A protein surface that sets an exposed strand beside helices poses a mixed chemical problem. A binder must find partners for backbone hydrogen-bonding groups, cover nonpolar side chains and accommodate the charges among them, all in one pose. The target here is prefoldin subunit beta from Archaeoglobi, and the binder is a 90-residue minibinder. All structures and effects are computed from models of the interface, not measured by experiment.

Target sequence: MGELPPQVQNLVAQLQQLQQQLQAVITQRAQVEALLRDTEQALEELQKVDDETPVYKAVGNILVKEKKEDVIKELTEKKETYEIRIKTLQRQEEKLRERFAETQQKLQNLLSPQAG

Starting design: SEEEERERVALAVLREVVRAIRSRGLEYEALFIVPRDEEMFLHVFVEAGPDAFREVKREVYRIARRYERASRLSINVTIRAPASALPPRR

Predicted starting complex, target first:
């Protein structure tokens, strides 16, 4: 059991690495999707209030009162950025799934007795 | 005066929330929308792992509820941990 051929050990290590990468990408995509939903909710709430509604933003040790229109612009840019990141992560996920399937097939071929 | 009271409460809440998050050394961004005659909306984005996020979420809600009881204002809280929901390590 601990004496697998080097080619098999290499493919097993590759599968483990691909699985870890795939899980990381899936987690990142879910996190960005949650950010997108929260950003969309904030935009919806801002659309319901008048233009002079006080909006406060806090970052680090800075607290700033902002205009509704400036906050809408900022959130819209964040929304667009999140949408792009989600599509990029989806493409990365698709590629990783393809590489995982290919590597899995290579391992299967090595473990199958052909020359009985 | 009523508008001034709403803004004073919002700033007090925001200041306490920021202190709670920063005392834990966490990166964050918060947005507080203060309409004239409707509930206020507090959005908090914090970079935290699951355990730290749970603690921050509990503290933010505790702060918001305390101010709601001390005033007749309603605060809707949304809090997310976008980057730090990593699996725990041994």
């Amino acid at each position: 059991m601990g004496e697998l051929p080097p080619q098999v050990q290499n493919l097993v290590a590759q599968l483990q690495q691909l699985q870890q990468q795939l899980q990381a990408v899936i987690t990142q995509r879910a996190q960005v999707e949650a950010l997108l939903r929260d950003t969309e909710q904030a935009l919806e709430e801002l659309q319901k209030v008048d233009d002079e509604t006080p909006v406060y933003k806090a970052v680090g040790n800075i607290l700033v009162k902002e205009k509704k229109e400036d906050v809408i612009k900022e959130l819209t840019e964040k929304k667009e950025t999140y949408e792009i990141r989600i599509k990029t992560l989806q493409r990365q996920e698709e590629k990783l799934r393809e590489r995982f399937a290919e590597t899995q097939q290579k391992l299967q071929n090595l473990l199958s007795p052909q020359a009985g | 005066s009523e508008e001034e009271e709403r803004e004073r409460v919002a700033l007090a809440v925001l200041r306490e929330v920021v202190r709670a998050i920063r005392s834990r050394g966490l990166e964050y961004e918060a947005l507080f929308i203060v309409p004239r005659d409707e509930e206020m909306f507090l959005h908090v984005f914090v970079e935290a792992g699951p355990d730290a996020f749970r603690e921050v979420k509990r503290e933010v809600y505790r702060i918001a509820r305390r101010y709601e009881r001390a005033s007749r204002l309603s605060i809707n809280v949304t809090i997310r941990a976008p980057a730090s929901a990593l699996p725990p390590r041994r």

At the start, the binder's first strand pairs with the target's backbone from P54 to A58. Its first helix lies over target Y56 and L63, and its second and third strands face the target helix carrying L35, D38 and E45. Each variant is made from the running best, initially this design.

## Variant 1: L11V, A30Q, R36Y

In the L11V, A30Q, R36Y variant, predicted recognition of the target is poorer. In the binder's helix, the shorter V11 only grazes target Y56 and L63. In the first strand, Q30 rests against target K78 but loses alanine's backbone hydrogen bond to target A58. Loop residue Y36 gains contact with target V49, which apparently does not compensate. No one change can be blamed, and the starting design stays.

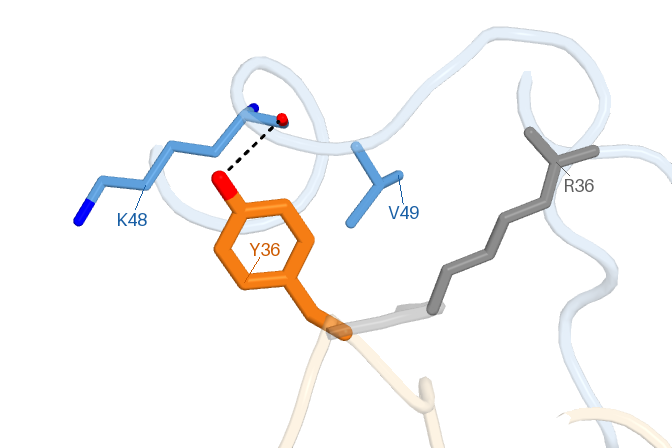
R36Y near target K48 and V49, with the old binder laid onto the new pose, the old side chain gray, the new one orange and target residues blue. Throughout, dashed lines are the polar contacts of just the one model drawn; the discussion ignores those that don't recur across predictions.

## Variant 2: F32M, L73I

The predicted effect of F32M with L73I on binding, judged against the running best, is an improvement. Strand residue M32 keeps the backbone hydrogen bond to target Y56, while loop position 73 has no steady target contact before or after. The contacts do not explain the gain. Both changes are carried forward.

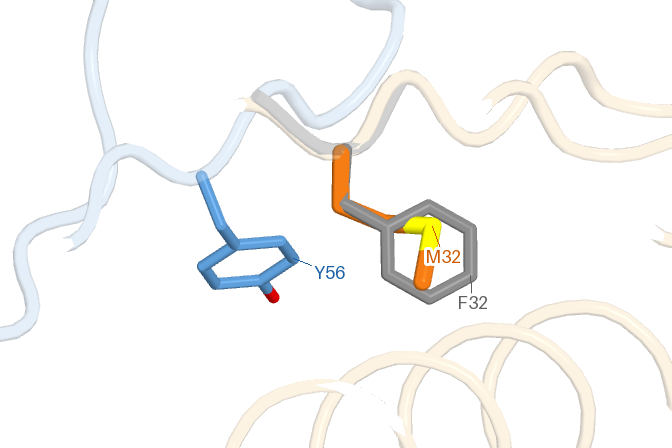
F32M beside target Y56.

## Variant 3: V34E

What the V34E variant does to modelled binding is reduce it greatly. This loop residue, just past the first strand, keeps its backbone hydrogen bond and packing with target P54 but no longer lies against target Y56. Binder E7 and L14 also lose packing. A carboxylate, costly to strip of water, probably suits this largely nonpolar patch much less than valine does. V34 stays.

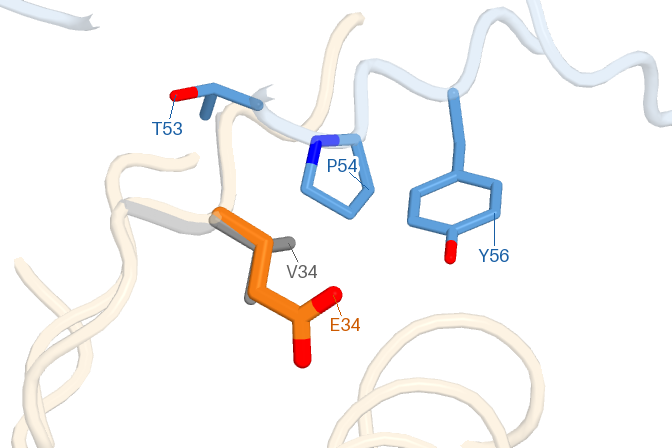
V34E with target T53, P54 and Y56.

## Variant 4: Y28M

In the Y28M variant, recognition of the target is predicted to remain intact. Tyrosine in the first strand covers target A58, V59 and G60 and hydrogen-bonds to the G60 backbone, whereas methionine only brushes A58 and G60. The ring's contacts thus seem to matter less than their extent suggests. With nothing gained, Y28 is retained.

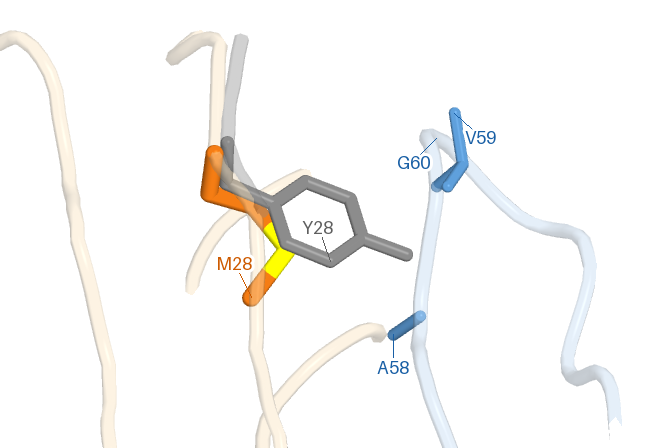
Y28M with target A58, V59 and G60.

## Variant 5: A30Y, M32Y, A81S

The computed effect of A30Y, M32Y and A81S on binding is a large reduction. Y30 meets target K78 and Y32 meets target V55 and K57, but their backbone hydrogen bonds to target A58 and Y56 disappear and the pose shifts. Position 81, in the third strand, loses only a faint contact with target Q31. The tyrosines plausibly disrupt strand pairing, though neither is tested alone. The changes are dropped.

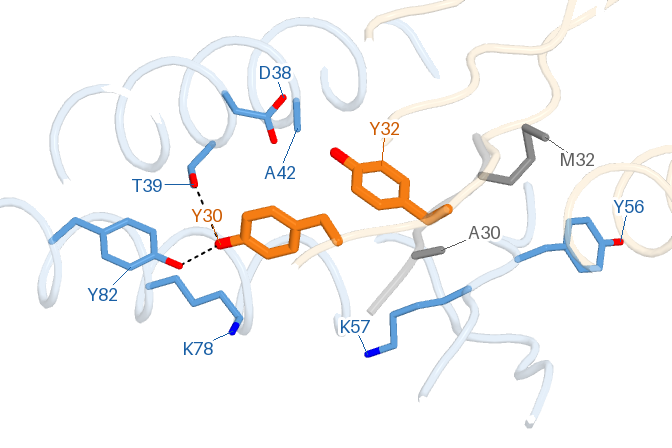
A30Y and M32Y among target residues including Y56, K57 and K78.

## Variant 6: R22T, A81L

Relative to the running best, the R22T, A81L variant is expected to reduce binding. The long arginine reaches from the binder's helix to the target loop at G60 and N61, which threonine scarcely contacts. L81 only skims target L35. Lost reach is a possible cause, as is threonine's low helix propensity, but A81L may also contribute. Neither change is kept.

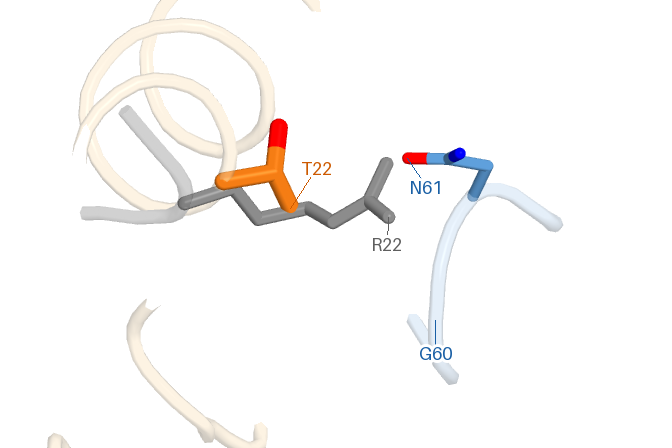
R22T beside target G60 and N61.

## Variant 7: F45H

In the F45H variant, predicted recognition of the target is better. Phenylalanine in the second strand lies against both target L35 and target D38. Histidine keeps the L35 contact and adds a hydrogen bond to D38. A polar ring probably fits this mixed site because it offers a flat face to the leucine and a donor to the carboxylate. H45 is carried forward.

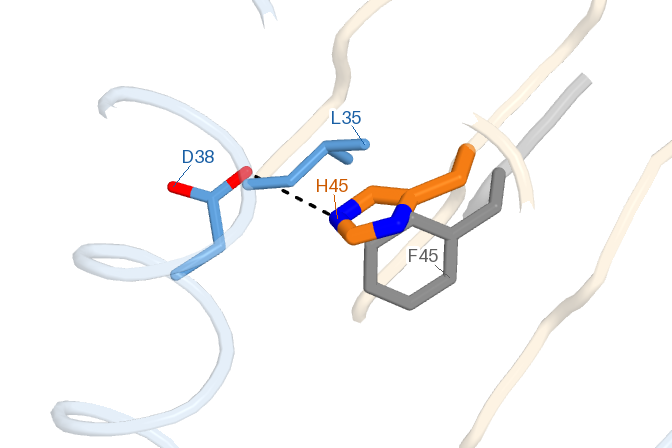
F45H with target L35 and D38.

## Variant 8: H43F, P82V, A85G

The effect of H43F, P82V and A85G on modelled binding is an improvement. In the second strand, F43 gives up histidine's hydrogen bond to target E45 while still covering target Q41 and A42. Among the loop residues, V82 keeps proline's contact with target L35, and G85 remains marginal to target R85. A more hydrophobic ring may suit the surface around A42, but the contacts do not single out a cause. All three changes join the running best.

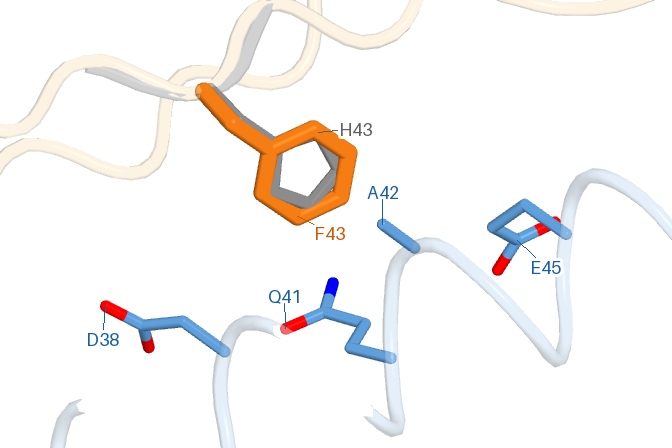
H43F with target D38, Q41, A42 and E45.

## Variant 9: R36P

What the R36P variant does to predicted binding is essentially nothing. In the running best, this loop arginine forms a salt bridge with target D50, whereas proline makes no lasting contact. The bridge seems to contribute little, as is common where water competes for the charges. R36 stays.

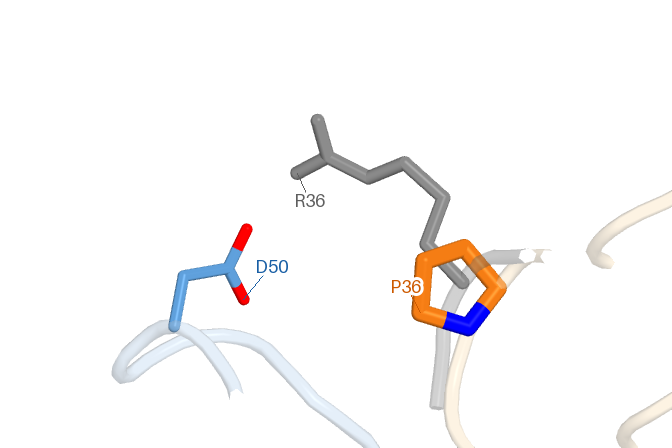
R36P near target D50.

## Variant 10: R22A, P35E, V82S

In the R22A, P35E, V82S variant, computed recognition of the target is poorer. A22 largely loses the target's G60 and N61, and S82 hardly reaches target L35. Loop residue E35 still contacts target V49 but brings its negative charge near target E45. Lost packing and repulsion could both contribute, and the variant is set aside.

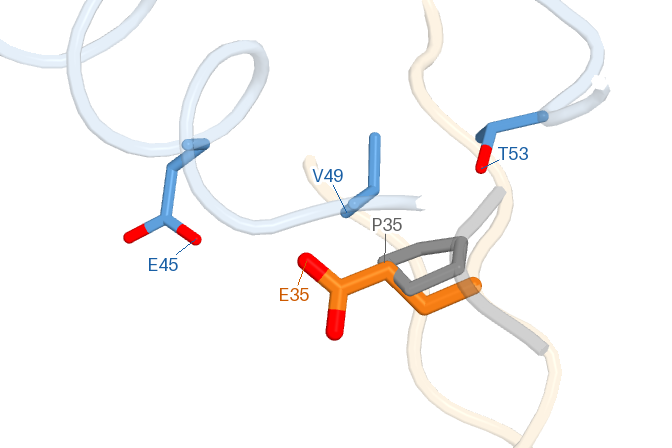
P35E with target E45, V49 and T53.

## Variant 11: A30S, L31I, F43H

Judged against the running best, the predicted effect of A30S, L31I and F43H on binding is a reduction. S30 hydrogen-bonds to target K78, and the backbone bond to target A58 passes to I31, which loses leucine's packing against target V55 and V71. H43 contacts target A42 but not Q41. The pose shifts, and the transferred bond suggests that the strand has slipped out of register. None of the changes is kept.

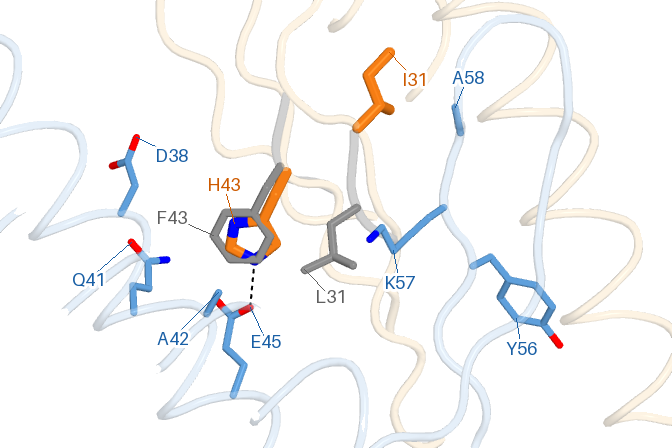
L31I and F43H among target residues including Q41, A42, Y56 and A58.

## Variant 12: L14W

What the L14W variant does to expected binding is reduce it. Tryptophan in the helix covers target A58 and L63, as leucine does, but binder L11, R22 and Y28 lose their respective contacts with target Y56, G60 and V59. The bulky indole probably fits only at its neighbours' expense. L14 remains.

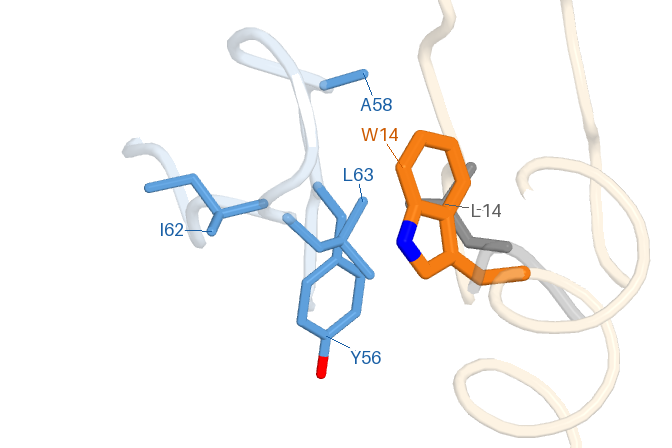
L14W with target Y56, A58, I62 and L63.

## Variant 13: G85L

In the G85L variant, modelled recognition of the target is intact. Glycine's marginal contact with target R85 goes, and the leucine finds no steady partner. Neighbouring binder L86 settles against target K78, T81 and Y82 without evident benefit, suggesting that this loop is peripheral. G85 is retained.

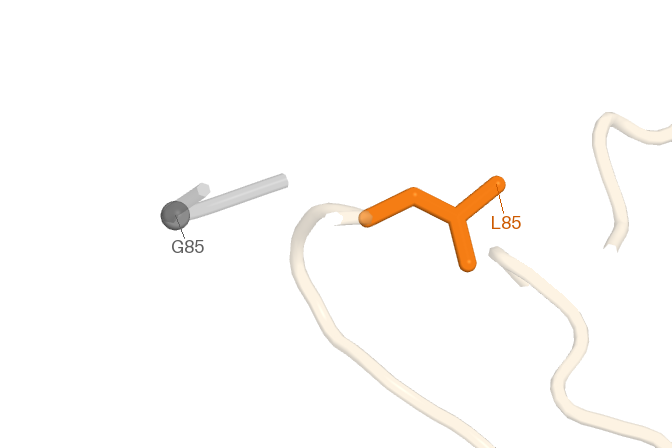
G85L, with the old binder laid onto the new pose and no target residue close enough to be drawn.

## Variant 14: Y28F, F43H, H45L

The computed effect of Y28F, F43H and H45L on binding is a reduction. F28, lacking the hydroxyl, keeps only packing against target G60. H43 trades contact with target Q41 for a hydrogen bond to target E45. L45 cannot hydrogen-bond to target D38 and only grazes target L35. Because position 28 tolerates methionine, the second-strand changes are the likelier causes. The running best is unchanged.

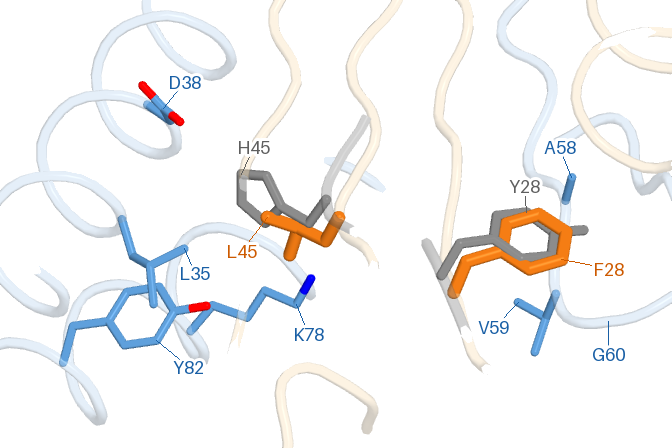
Y28F and H45L among target residues including L35, D38, V59 and G60.

## Variant 15: V34I

Relative to the running best, the V34I variant does essentially nothing to predicted binding. Isoleucine preserves the backbone hydrogen bond to target P54 and the packing against target P54 and Y56. Set beside V34E, this suggests that the site favors a branched nonpolar side chain and has room for an extra carbon. V34 stays.

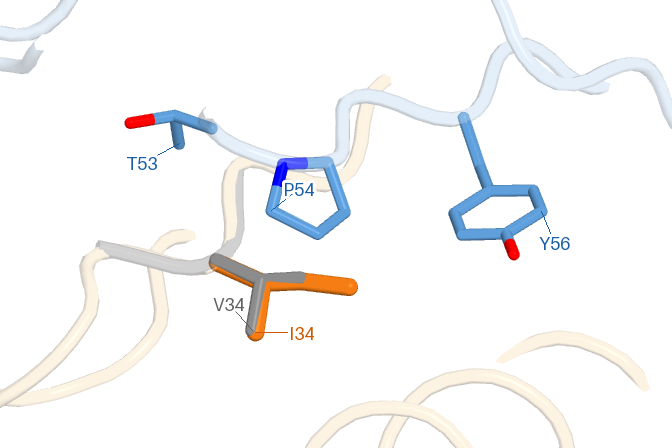
V34I with target T53, P54 and Y56.

## Variant 16: A30S, H45L

In the A30S, H45L variant, predicted recognition of the target is far poorer. S30 loses the backbone hydrogen bond to target A58, L45 loses the bond to target D38, and the binder moves, giving up packing by E7, L14 and Y28. Weakening the strand pairing and the contact with the target helix together may explain the size of the loss. Neither change is adopted.

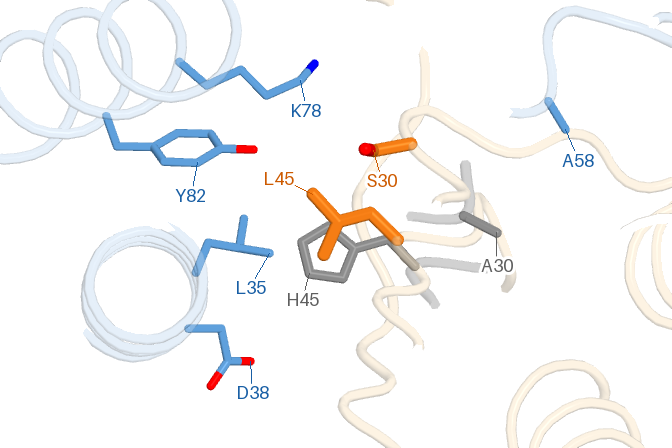
H45L and A30S with target L35, D38, A58, K78 and Y82.

## The resulting design

The best design overall is variant 8, which carries F32M, H43F, F45H, L73I, P82V and A85G. Its predicted binding is far better than that of the starting design, and its interface is modelled with confidence.

Final sequence: SEEEERERVALAVLREVVRAIRSRGLEYEALMIVPRDEEMFLFVHVEAGPDAFREVKREVYRIARRYERASRISINVTIRAVASGLPPRR

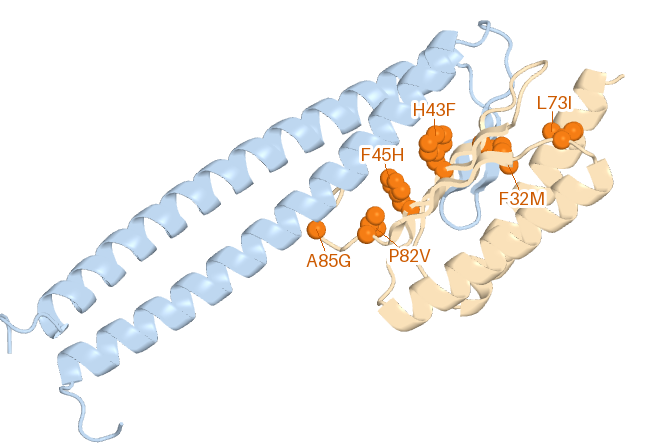
The whole final complex, with the target pale blue, the binder pale orange and the side chains that differ from the start as orange spheres.

The predictions favor a binder whose positions 30, 32 and 34 pair through the backbone with target A58, Y56 and P54. Alanine appears preferred at 30, since every replacement loses that position's backbone bond, although each comes with other changes. Methionine serves at 32, and valine or isoleucine at 34. In the binder's helix, the favored design has E7 engaging target Y56 and K65, leucines at 11 and 14 covering the target's strands, and a long arginine at 22 reaching the loop between them.

Against the target helix, the predictions favor histidine at binder position 45 for target L35 and D38 and, less certainly, nonpolar residues at 43 and 82. Binder positions 28, 36 and 85 each tolerate a substitution without gain. The models disfavor glutamate at 34 and tryptophan at 14. On the weaker evidence of combined changes, they also argue against an acid near target E45, a short side chain at binder position 22, and new side-chain contacts bought at the cost of strand pairing.